The active-site face of this heme oxygenase poses a mixed chemical problem. Greasy and aromatic side chains lie among several arginines, so a binder must bury nonpolar surface while giving the positive charges suitable partners. The target is a biliverdin-producing heme oxygenase from Alphaproteobacteria, one of the enzymes that open the heme ring. The binder is a 91-residue miniprotein built from helices. All structures and outcomes here were computed; each verdict is a predicted change in binding, and none was measured at the bench.

Target sequence: MHDRIRQGTRAQHERVDAAYAGYDLSTRPDYIQFLQAHRKALWRLEPSWRPVDRAEFTDLAANLDADLDELSARPARPEAVACLDGLAVAYVMRGSRLGGAILRRRIGRGLPGRYMHLPMTLSWPEFTRQLDQVSLDDAIIADARAAFAAFLPTDDR

Starting binder sequence: MSLEEFIDFLWDILEAYEEEVRETDDEEAIFFLSREAREYLLDAAEDYIEWYGPDEEEEKELQEVVEDILEEIEQILAEARARRRRRRRRR

Here is the predicted structure of the unmutated complex.
């Protein structure tokens, strides 16, 4: 059940939310940092993308890079993390689109919004129905926690 | 995201809809805007519940806000239609 993965990752989800709360997306510098943090997460998680997700997530990454190129702020590609469970990564990647839909109205006028406005073809309810058909174990939940950690804008001490 | 922050976002949906309706004089377009605002509002609230997992009291508060905004969407539609009828009545 997707409720179990939501409950098992609540602390990590809250930590990511807190880390992103300080970005004022109406401003160019904060929006750049927001996009760069997302880009870092996407490419760090790329080895774990499920085959069925790859076309969609590639489109996300391409639109994110296009926005950063327009802003002259595209960073070097990060090193990937260890390969995680693909369904766990999809949970965090697709869930981030729900949070993004809330935030995209705050993007400042004149700033590019290709990444934040890109619709997903697999809807969240369709995805959660897939989750409900899988026996979730502690390993998948642990990998979802690691996928959330990849979204932290600053991850080292 | 806190429930309070999300509720502010829901009221922003209403504000954007009202602004779009004010800029539109075509009745079919105004009706379409109303339908889209309602669908977006309901989808956003469902997504919040599934992603953030609010407790029962928070969910009840959210539902009351959603109902209030739905009523405002209908009132804005009715007012826009009344404005159009007054404009046509000059003929």
């Amino acid at each position: 059940m997707h409720d179990r993965i939501r409950q098992g990752t609540r602390a990590q989800h809250e930590r990511v939310d807190a880390a992103y709360a300080g970005y004022d997306l109406s401003t160019r510098p904060d929006y750049i940092q927001f996009l760069q943090a997302h880009r870092k997460a996407l490419w760090r998680l790329e080895p774990s993308w499920r085959p069925v997700d790859r076309a969609e997530f590639t489109d996300l990454a391409a639109n994110l890079d296009a926005d950063l190129d327009e802003l002259s702020a595209r960073p070097a590609r990060p090193e990937a993390v260890a390969c995680l469970d693909g369904l766990a990564v999809a949970y965090v990647m697709r869930g981030s689109r729900l949070g993004g839909a809330i935030l995209r109205r705050r993007i400042g006028r004149g700033l590019p919004g290709r990444y934040m406005h890109l619709p997903m073809t697999l809807s969240w309810p369709e995805f959660t129905r897939q989750l409900d058909q899988v026996s979730l174990d502690d390993a998948i939940i642990a990998d979802a926690r690691a996928a959330f950690a990849a979204f932290l804008p600053t991850d080292d001490r | 995201m806190s429930l309070e922050e999300f509720i502010d976002f829901l009221w922003d949906i209403l504000e954007a809809y009202e602004e779009e309706v004010r800029e539109t004089d075509d009745e079919e377009a105004i009706f379409f805007l109303s339908r889209e605002a309602r669908e977006y509002l309901l989808d956003a609230a469902e997504d919040y519940i599934e992603w953030y997992g609010p407790d029962e009291e928070e969910e009840k508060e959210l539902q009351e806000v959603v109902e209030d905004i739905l009523e405002e969407i209908e009132q804005i539609l009715a007012e826009a239609r009344a404005r159009r009828r007054r404009r046509r009545r000059r003929r």

The target site is helical. Leu98, Ile102, Tyr91, Trp124 and Phe148 supply nonpolar and aromatic surface, His13 adds a polar ring, and Arg6, Arg10, Arg105 and Arg106 bring positive charge. The starting binder had no reliable predicted placement on this site, so its contacts could not be read. It served as the first parent.

## Gly53Ala

The Gly53Ala variant of this binder was predicted to be a weaker binder than the parent. Position 53 lies in the loop after the binder's second helix. Neither glycine nor alanine could be assigned trustworthy contacts. Alanine adds a methyl group and restricts the backbone, and the loop may have tolerated that poorly. The parent was retained.

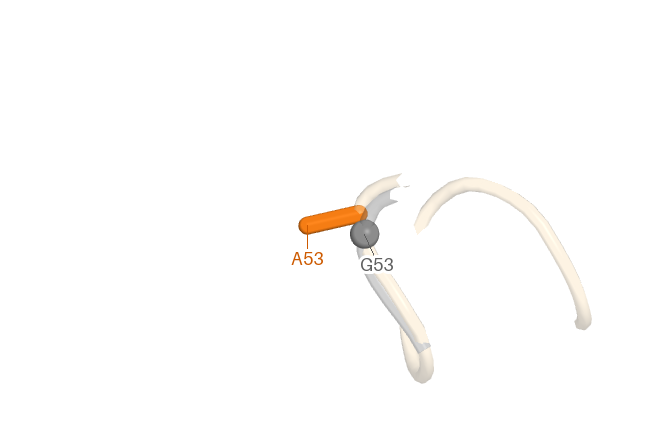
Gly53Ala, with the old side chain gray and the new one orange; no target residue, which would be blue, is close enough to be drawn. The close-ups each come from a single predicted structure, whose polar contacts are dashed; the discussion ignores those that don't recur across predictions.

## Phe6Tyr

As for the Phe6Tyr variant, it was predicted to bind the target worse. Residue 6 is in the binder's first helix. Tyrosine keeps the aromatic ring but adds a polar hydroxyl, which may be unwelcome if this side chain sits against nonpolar surface. With no dependable pose before or after, that remains an inference. Phe6 stayed in the parent.

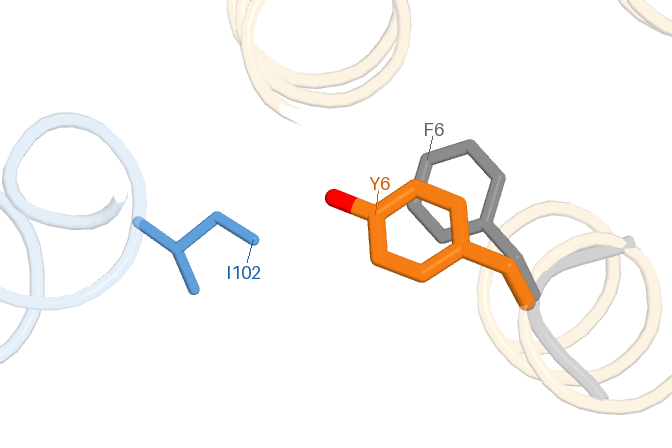
Phe6Tyr, shown near target residue Ile102.

## Phe6Tyr, Phe9Val, Ile49Leu and Glu50His

This variant, carrying Phe6Tyr, Phe9Val, Ile49Leu and Glu50His, was built from the parent. Toward the target, it was predicted to be the weaker binder. The first two substitutions are in helix 1, the others in helix 2. Phe9Val removes an aromatic ring, Ile49Leu only reshapes a nonpolar side chain, and Glu50His gives up a negative charge. Loss of aromatic surface may have contributed, but the contacts were unresolved and the four effects cannot be separated. None was carried forward.

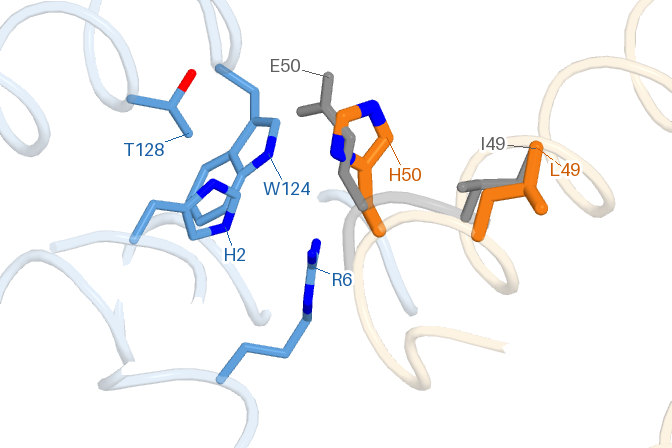
Glu50His and Ile49Leu, with target residues His2, Arg6, Trp124 and Thr128.

## Phe9Met, Ile13Leu, Tyr40Asn and Gly53Ala

For the binder carrying Phe9Met, Ile13Leu, Tyr40Asn and Gly53Ala, the association with the target was predicted to be disfavored relative to the parent. Phe9Met and Ile13Leu kept helix 1 nonpolar, while Tyr40Asn replaced an aromatic residue in helix 2 with a small polar one. Two aromatic rings were lost in all, a possible cost. Without a settled interface, no single substitution can be blamed, and the parent was unchanged.

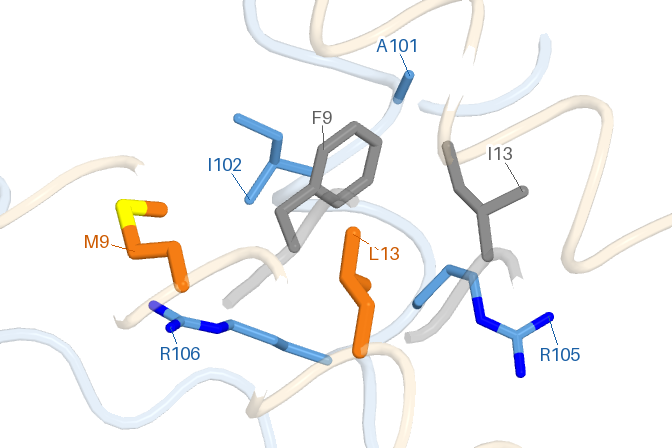
Phe9Met and Ile13Leu, with target residues Ala101, Ile102, Arg105 and Arg106.

## Glu5Ala and Phe6Glu

Against the parent, Glu5Ala together with Phe6Glu was predicted to leave the binder a poorer one. These neighbors in helix 1 exchanged character: a charged residue became small and nonpolar, and an aromatic residue became charged. Glutamate cannot replace phenylalanine's nonpolar surface, a plausible source of the loss. The pose was too uncertain to show either contact, and both original residues were kept.

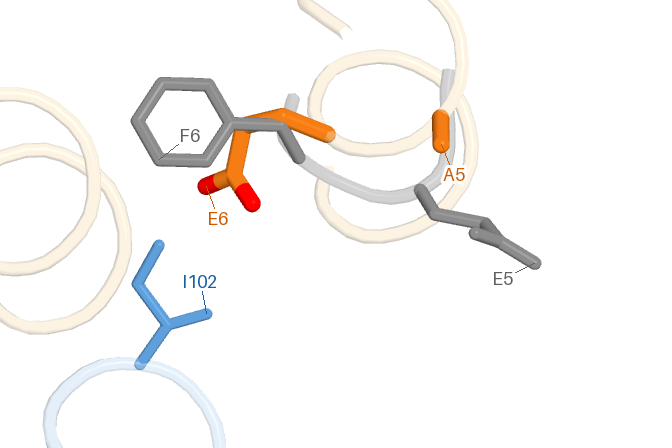
Glu5Ala and Phe6Glu, shown near target residue Ile102.

## Phe6Tyr and Gly53Glu

The Phe6Tyr and Gly53Glu variant of this binder was expected to be a weaker binder than the parent. One substitution put a hydroxyl on the helix 1 ring; the other put a long, charged side chain in the loop. Glutamate could in principle attract a target arginine, but no such contact was reliably modelled. The added bulk in the loop may have been costly, though the pair cannot be untangled. Neither change was adopted.

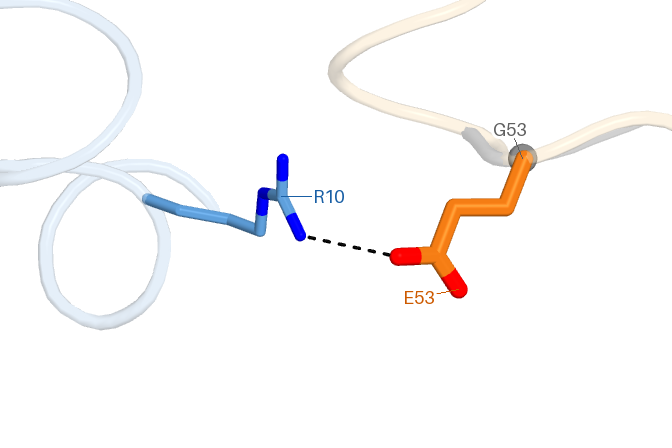
Gly53Glu, shown near target residue Arg10.

## Glu50Met and Tyr52Phe

The Glu50Met and Tyr52Phe variant was predicted to bind the target worse. Both positions are near the end of helix 2. Methionine replaced a negative charge with a flexible nonpolar chain, and phenylalanine kept the ring of tyrosine without its hydroxyl. The loss of polar groups may have mattered, but no firm contacts were available to test the idea. The parent kept Glu50 and Tyr52.

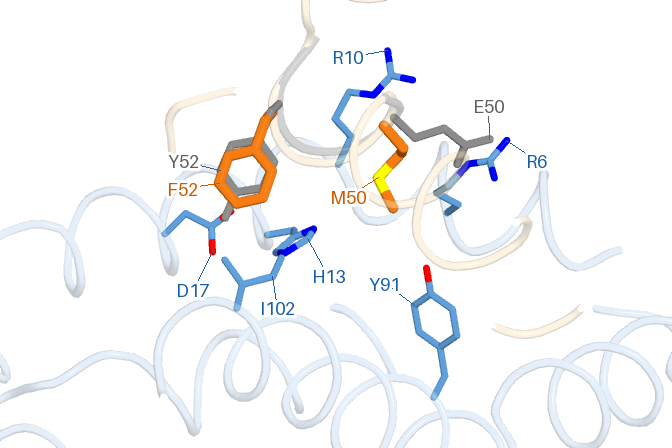
Glu50Met and Tyr52Phe, with target residues Arg6, Arg10, His13, Asp17, Tyr91 and Ile102.

## Phe9Asn, Tyr40Glu, Trp51Phe and Gly53Glu

The variant with Phe9Asn, Tyr40Glu, Trp51Phe and Gly53Glu was built from the parent. Toward the target, it was the weaker binder by prediction. Phe9Asn put a polar amide in helix 1, Tyr40Glu and Trp51Phe altered helix 2, and Gly53Glu again burdened the loop. Replacing nonpolar surface with polar groups may have hurt, but the unresolved interface gives no way to divide the effect. The parent went forward intact.

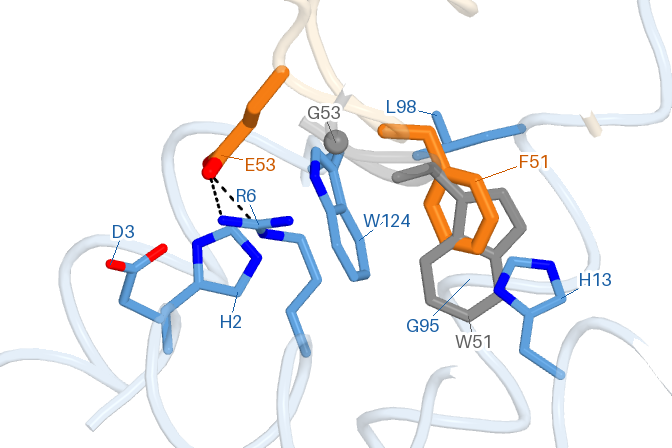
Trp51Phe and Gly53Glu, with target residues including His2, Arg6, His13, Gly95, Leu98 and Trp124.

## Asp47Gln

For the binder carrying Asp47Gln, the association with the target was predicted to be favored over the parent. Residue 47 is in helix 2. The aspartate had no dependable contacts, whereas Gln47 packed against target residues Leu98 and Trp124. A longer, uncharged side chain probably suits this nonpolar patch better than a short, charged one. Gln47 became part of the new parent.

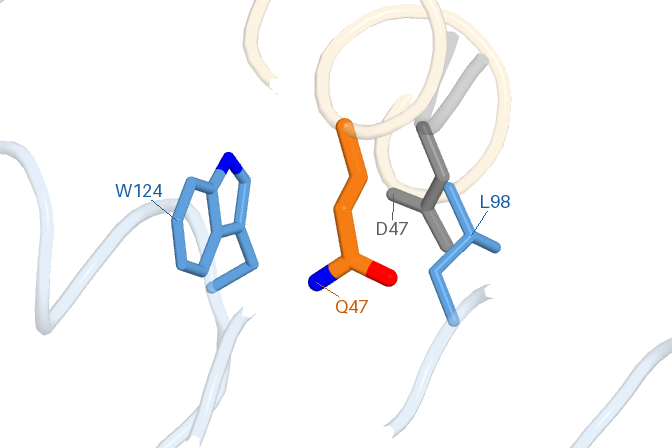
Asp47Gln, with target residues Leu98 and Trp124.

## Tyr52Glu

Against this parent, Tyr52Glu was predicted to leave the binder a poorer one. At the end of helix 2, Tyr52 had packed against the target's His13. With glutamate there, the model no longer gave a reliable interface. The simplest inference is that glutamate could not replace the lost aromatic surface. Tyr52 was retained.

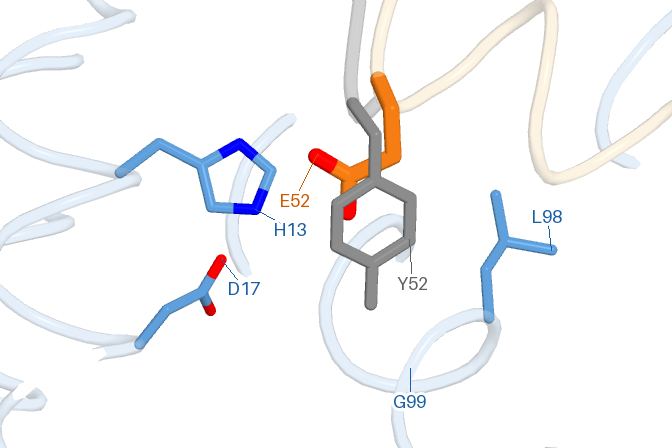
Tyr52Glu, with target residues His13, Asp17, Leu98 and Gly99.

## Ser2Met and Trp51Phe

The Ser2Met and Trp51Phe variant of this binder was predicted to be a stronger binder than the parent. In helix 2, Trp51 had packed among His13, Tyr91, Val92, Gly95, Ser96 and Phe148, with side-chain hydrogen bonds to His13 and the backbone of Gly95. Phe51 lost those hydrogen bonds and the Val92 contact, but kept the other packing and added Trp124. A smaller aromatic ring may therefore fit this pocket well. Residue 2, in helix 1, had no steady target contact before or after, while the binder's Asp12 newly packed on Arg105. The two substitutions were not tested separately; both were carried forward.

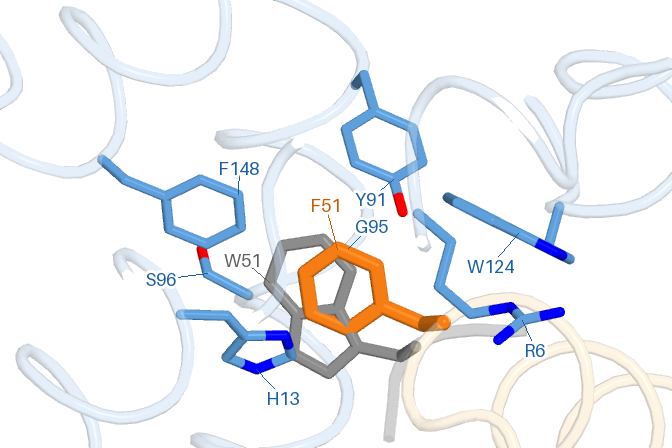
Trp51Phe, with target residues Arg6, His13, Tyr91, Gly95, Ser96, Trp124 and Phe148.

## Glu5Leu, Phe6Leu, Asp12Leu and Phe51Leu

The variant with Glu5Leu, Phe6Leu, Asp12Leu and Phe51Leu was predicted to bind the target much worse. In the parent, Glu5 formed a salt bridge with Arg106 and Asp12 formed one with Arg105. Phe6 packed on Leu98 and Ile102, and Phe51 filled the aromatic pocket around His13, Tyr91 and Phe148. No leucine had a dependable contact. Leucine cannot pair with arginine or supply an aromatic ring, which plausibly explains the large loss, although the individual shares are unknown. All four parent residues remained.

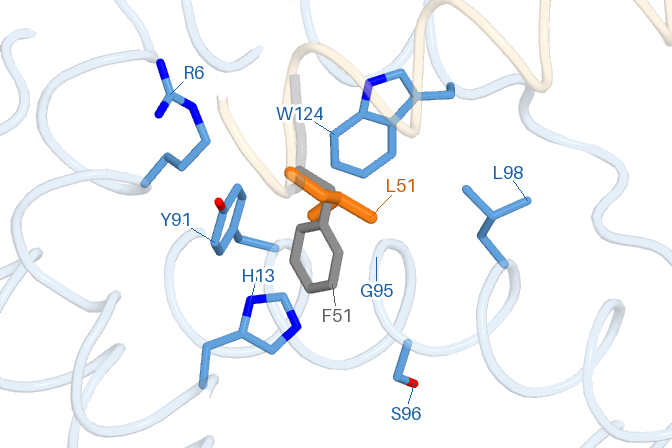
Phe51Leu, with target residues Arg6, His13, Tyr91, Gly95, Ser96, Leu98 and Trp124.

## Glu50Ser

The Glu50Ser variant was built from the parent. Toward the target, it was predicted to be the stronger binder. In helix 2, Glu50 had packed on His2 and Trp124, hydrogen-bonded to Trp124, and used its backbone to hydrogen-bond to Arg6. Ser50 kept both hydrogen bonds and the Trp124 packing, losing only the His2 contact. A small polar residue may thus do the essential work here with less bulk. Ser50 joined the parent.

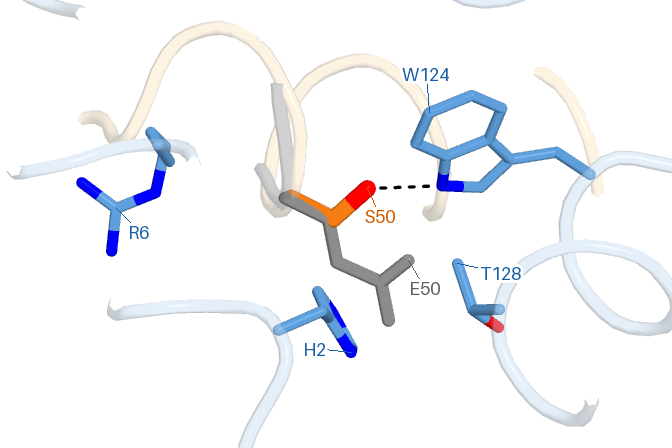
Glu50Ser, with target residues His2, Arg6, Trp124 and Thr128.

## Tyr40Glu and Gln47Asn

For the binder carrying Tyr40Glu and Gln47Asn, the association with the target was predicted to be favored over the parent. Both sites are in helix 2. Tyr40 had made only a marginal contact with Arg104, and Glu40 made no steady one. Asn47 kept the packing on Leu98 and Trp124 but lost the side-chain hydrogen bond to the backbone of Arg94.

Elsewhere, binder Met1 gained a backbone hydrogen bond to Asp17 and packing on Leu103, and Glu5 packed on Arg106. Phe6 lost Leu98, Phe9 lost Ala101, and Asp43 lost Pro125. This mixed exchange does not clearly explain the gain or assign it to either substitution. Both were kept.

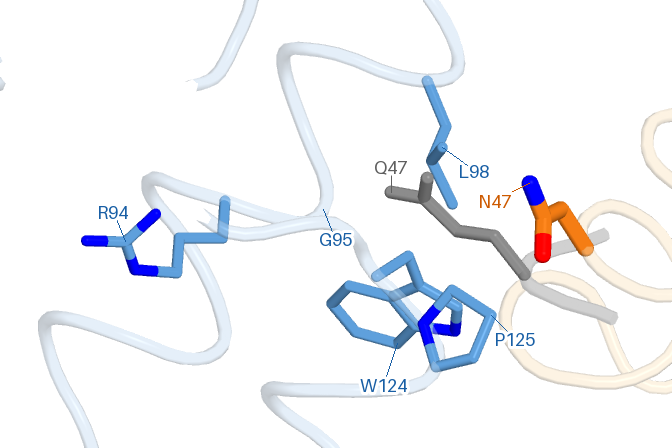
Gln47Asn, with target residues Arg94, Gly95, Leu98, Trp124 and Pro125.

## Met1Tyr, Phe6Ile, Asp12Tyr and Leu42Arg

Against the parent, Met1Tyr, Phe6Ile, Asp12Tyr and Leu42Arg together were predicted to leave the binder a better one. At the start of the chain, Met1 had packed on Ile102 and Leu103 and hydrogen-bonded to Asp17 through its backbone; Tyr1 packed on Asp17 and Ala21 instead. In helix 1, Ile6 preserved the contact with Ile102, and Tyr12 kept packing on Arg105 but lost the salt bridge of Asp12. Arg42, in helix 2, made no steady target contact, nor had Leu42.

Binder Met2 now reached Ile102, while Glu5 packed on Leu103 and gained a salt bridge with Arg105. That new charge pairing may have offset the loss at position 12. The contributions remain joined, and all four substitutions entered the parent.

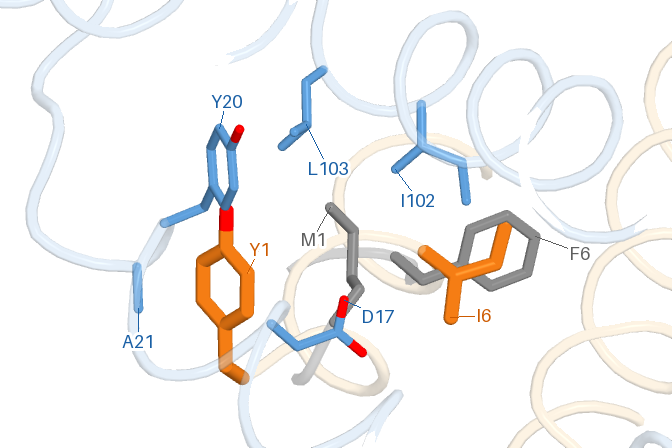
Met1Tyr and Phe6Ile, with target residues Asp17, Tyr20, Ala21, Ile102 and Leu103.

## Leu41Val and Arg84Phe

The Leu41Val and Arg84Phe variant of this binder was predicted to be no different from the parent in binding. Leu41 is in helix 2 and Arg84 in helix 3. Neither residue made a steady target contact before or after substitution, which fits the absence of a clear effect. The parent was left as it stood.

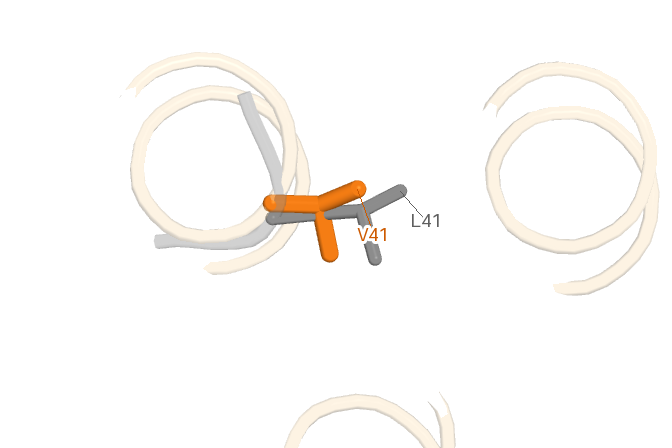
Leu41Val, with no target residue close enough to be drawn.

## What this target wants from a binder

The best design overall was the parent that emerged from the Met1Tyr, Phe6Ile, Asp12Tyr and Leu42Arg variant. It was predicted to bind far better than the starting binder, and its modelled interface was confident.

Final binder sequence: YMLEEIIDFLWYILEAYEEEVRETDDEEAIFFLSREAREELRDAAENYISFYGPDEEEEKELQEVVEDILEEIEQILAEARARRRRRRRRR

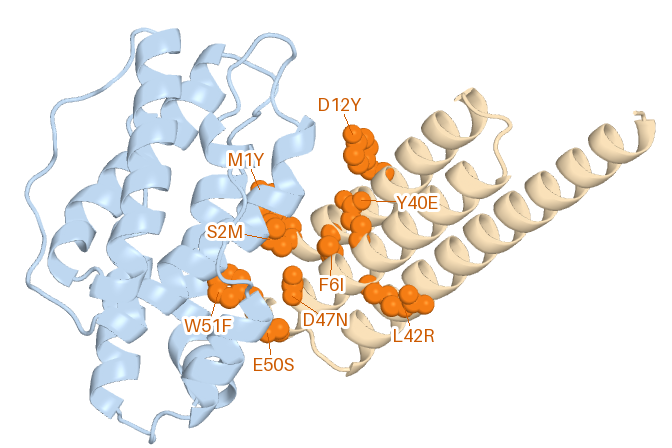
The whole final complex, with the target pale blue, the binder pale orange, and side chains that differ from the start as orange spheres.

The predictions favor a binder that uses helix 2 to fill the aromatic site and helix 1 to meet the arginines. At position 51, phenylalanine packs among His13, Tyr91, Trp124 and Phe148; leucine appeared only in a much weaker combination. Position 47 favors an uncharged amide against Leu98 and Trp124. Glutamine improved on aspartate alone, whereas asparagine's benefit came alongside Tyr40Glu. At position 50, small, polar serine is favored over glutamate; histidine and methionine fared poorly, but only in combinations.

Tyr52 is best kept: it packs on His13 and its backbone hydrogen-bonds to Arg10. Gly53 also offers a backbone hydrogen bond to Arg10, and alanine there was predicted to weaken binding.

In helix 1, Glu5 pairs with Arg105 and Arg106, and Asp8 pairs with Arg106, so the predictions favor keeping negative charge there. Position 6 wants a nonpolar side chain facing Ile102. Isoleucine was accepted within a favorable group, while tyrosine was disfavored even alone. Phe9, packed on Ile102 and Arg105, is worth keeping, though its replacements were never tested singly. Tyr1 and Tyr12 add contacts at Asp17, Ala21 and Arg105, but their separate value is unproven.

The main things to avoid are polar additions at position 6, loss of the aromatic ring at position 52, side chains on the Gly53 loop, and wholesale replacement of charged and aromatic contacts with leucine.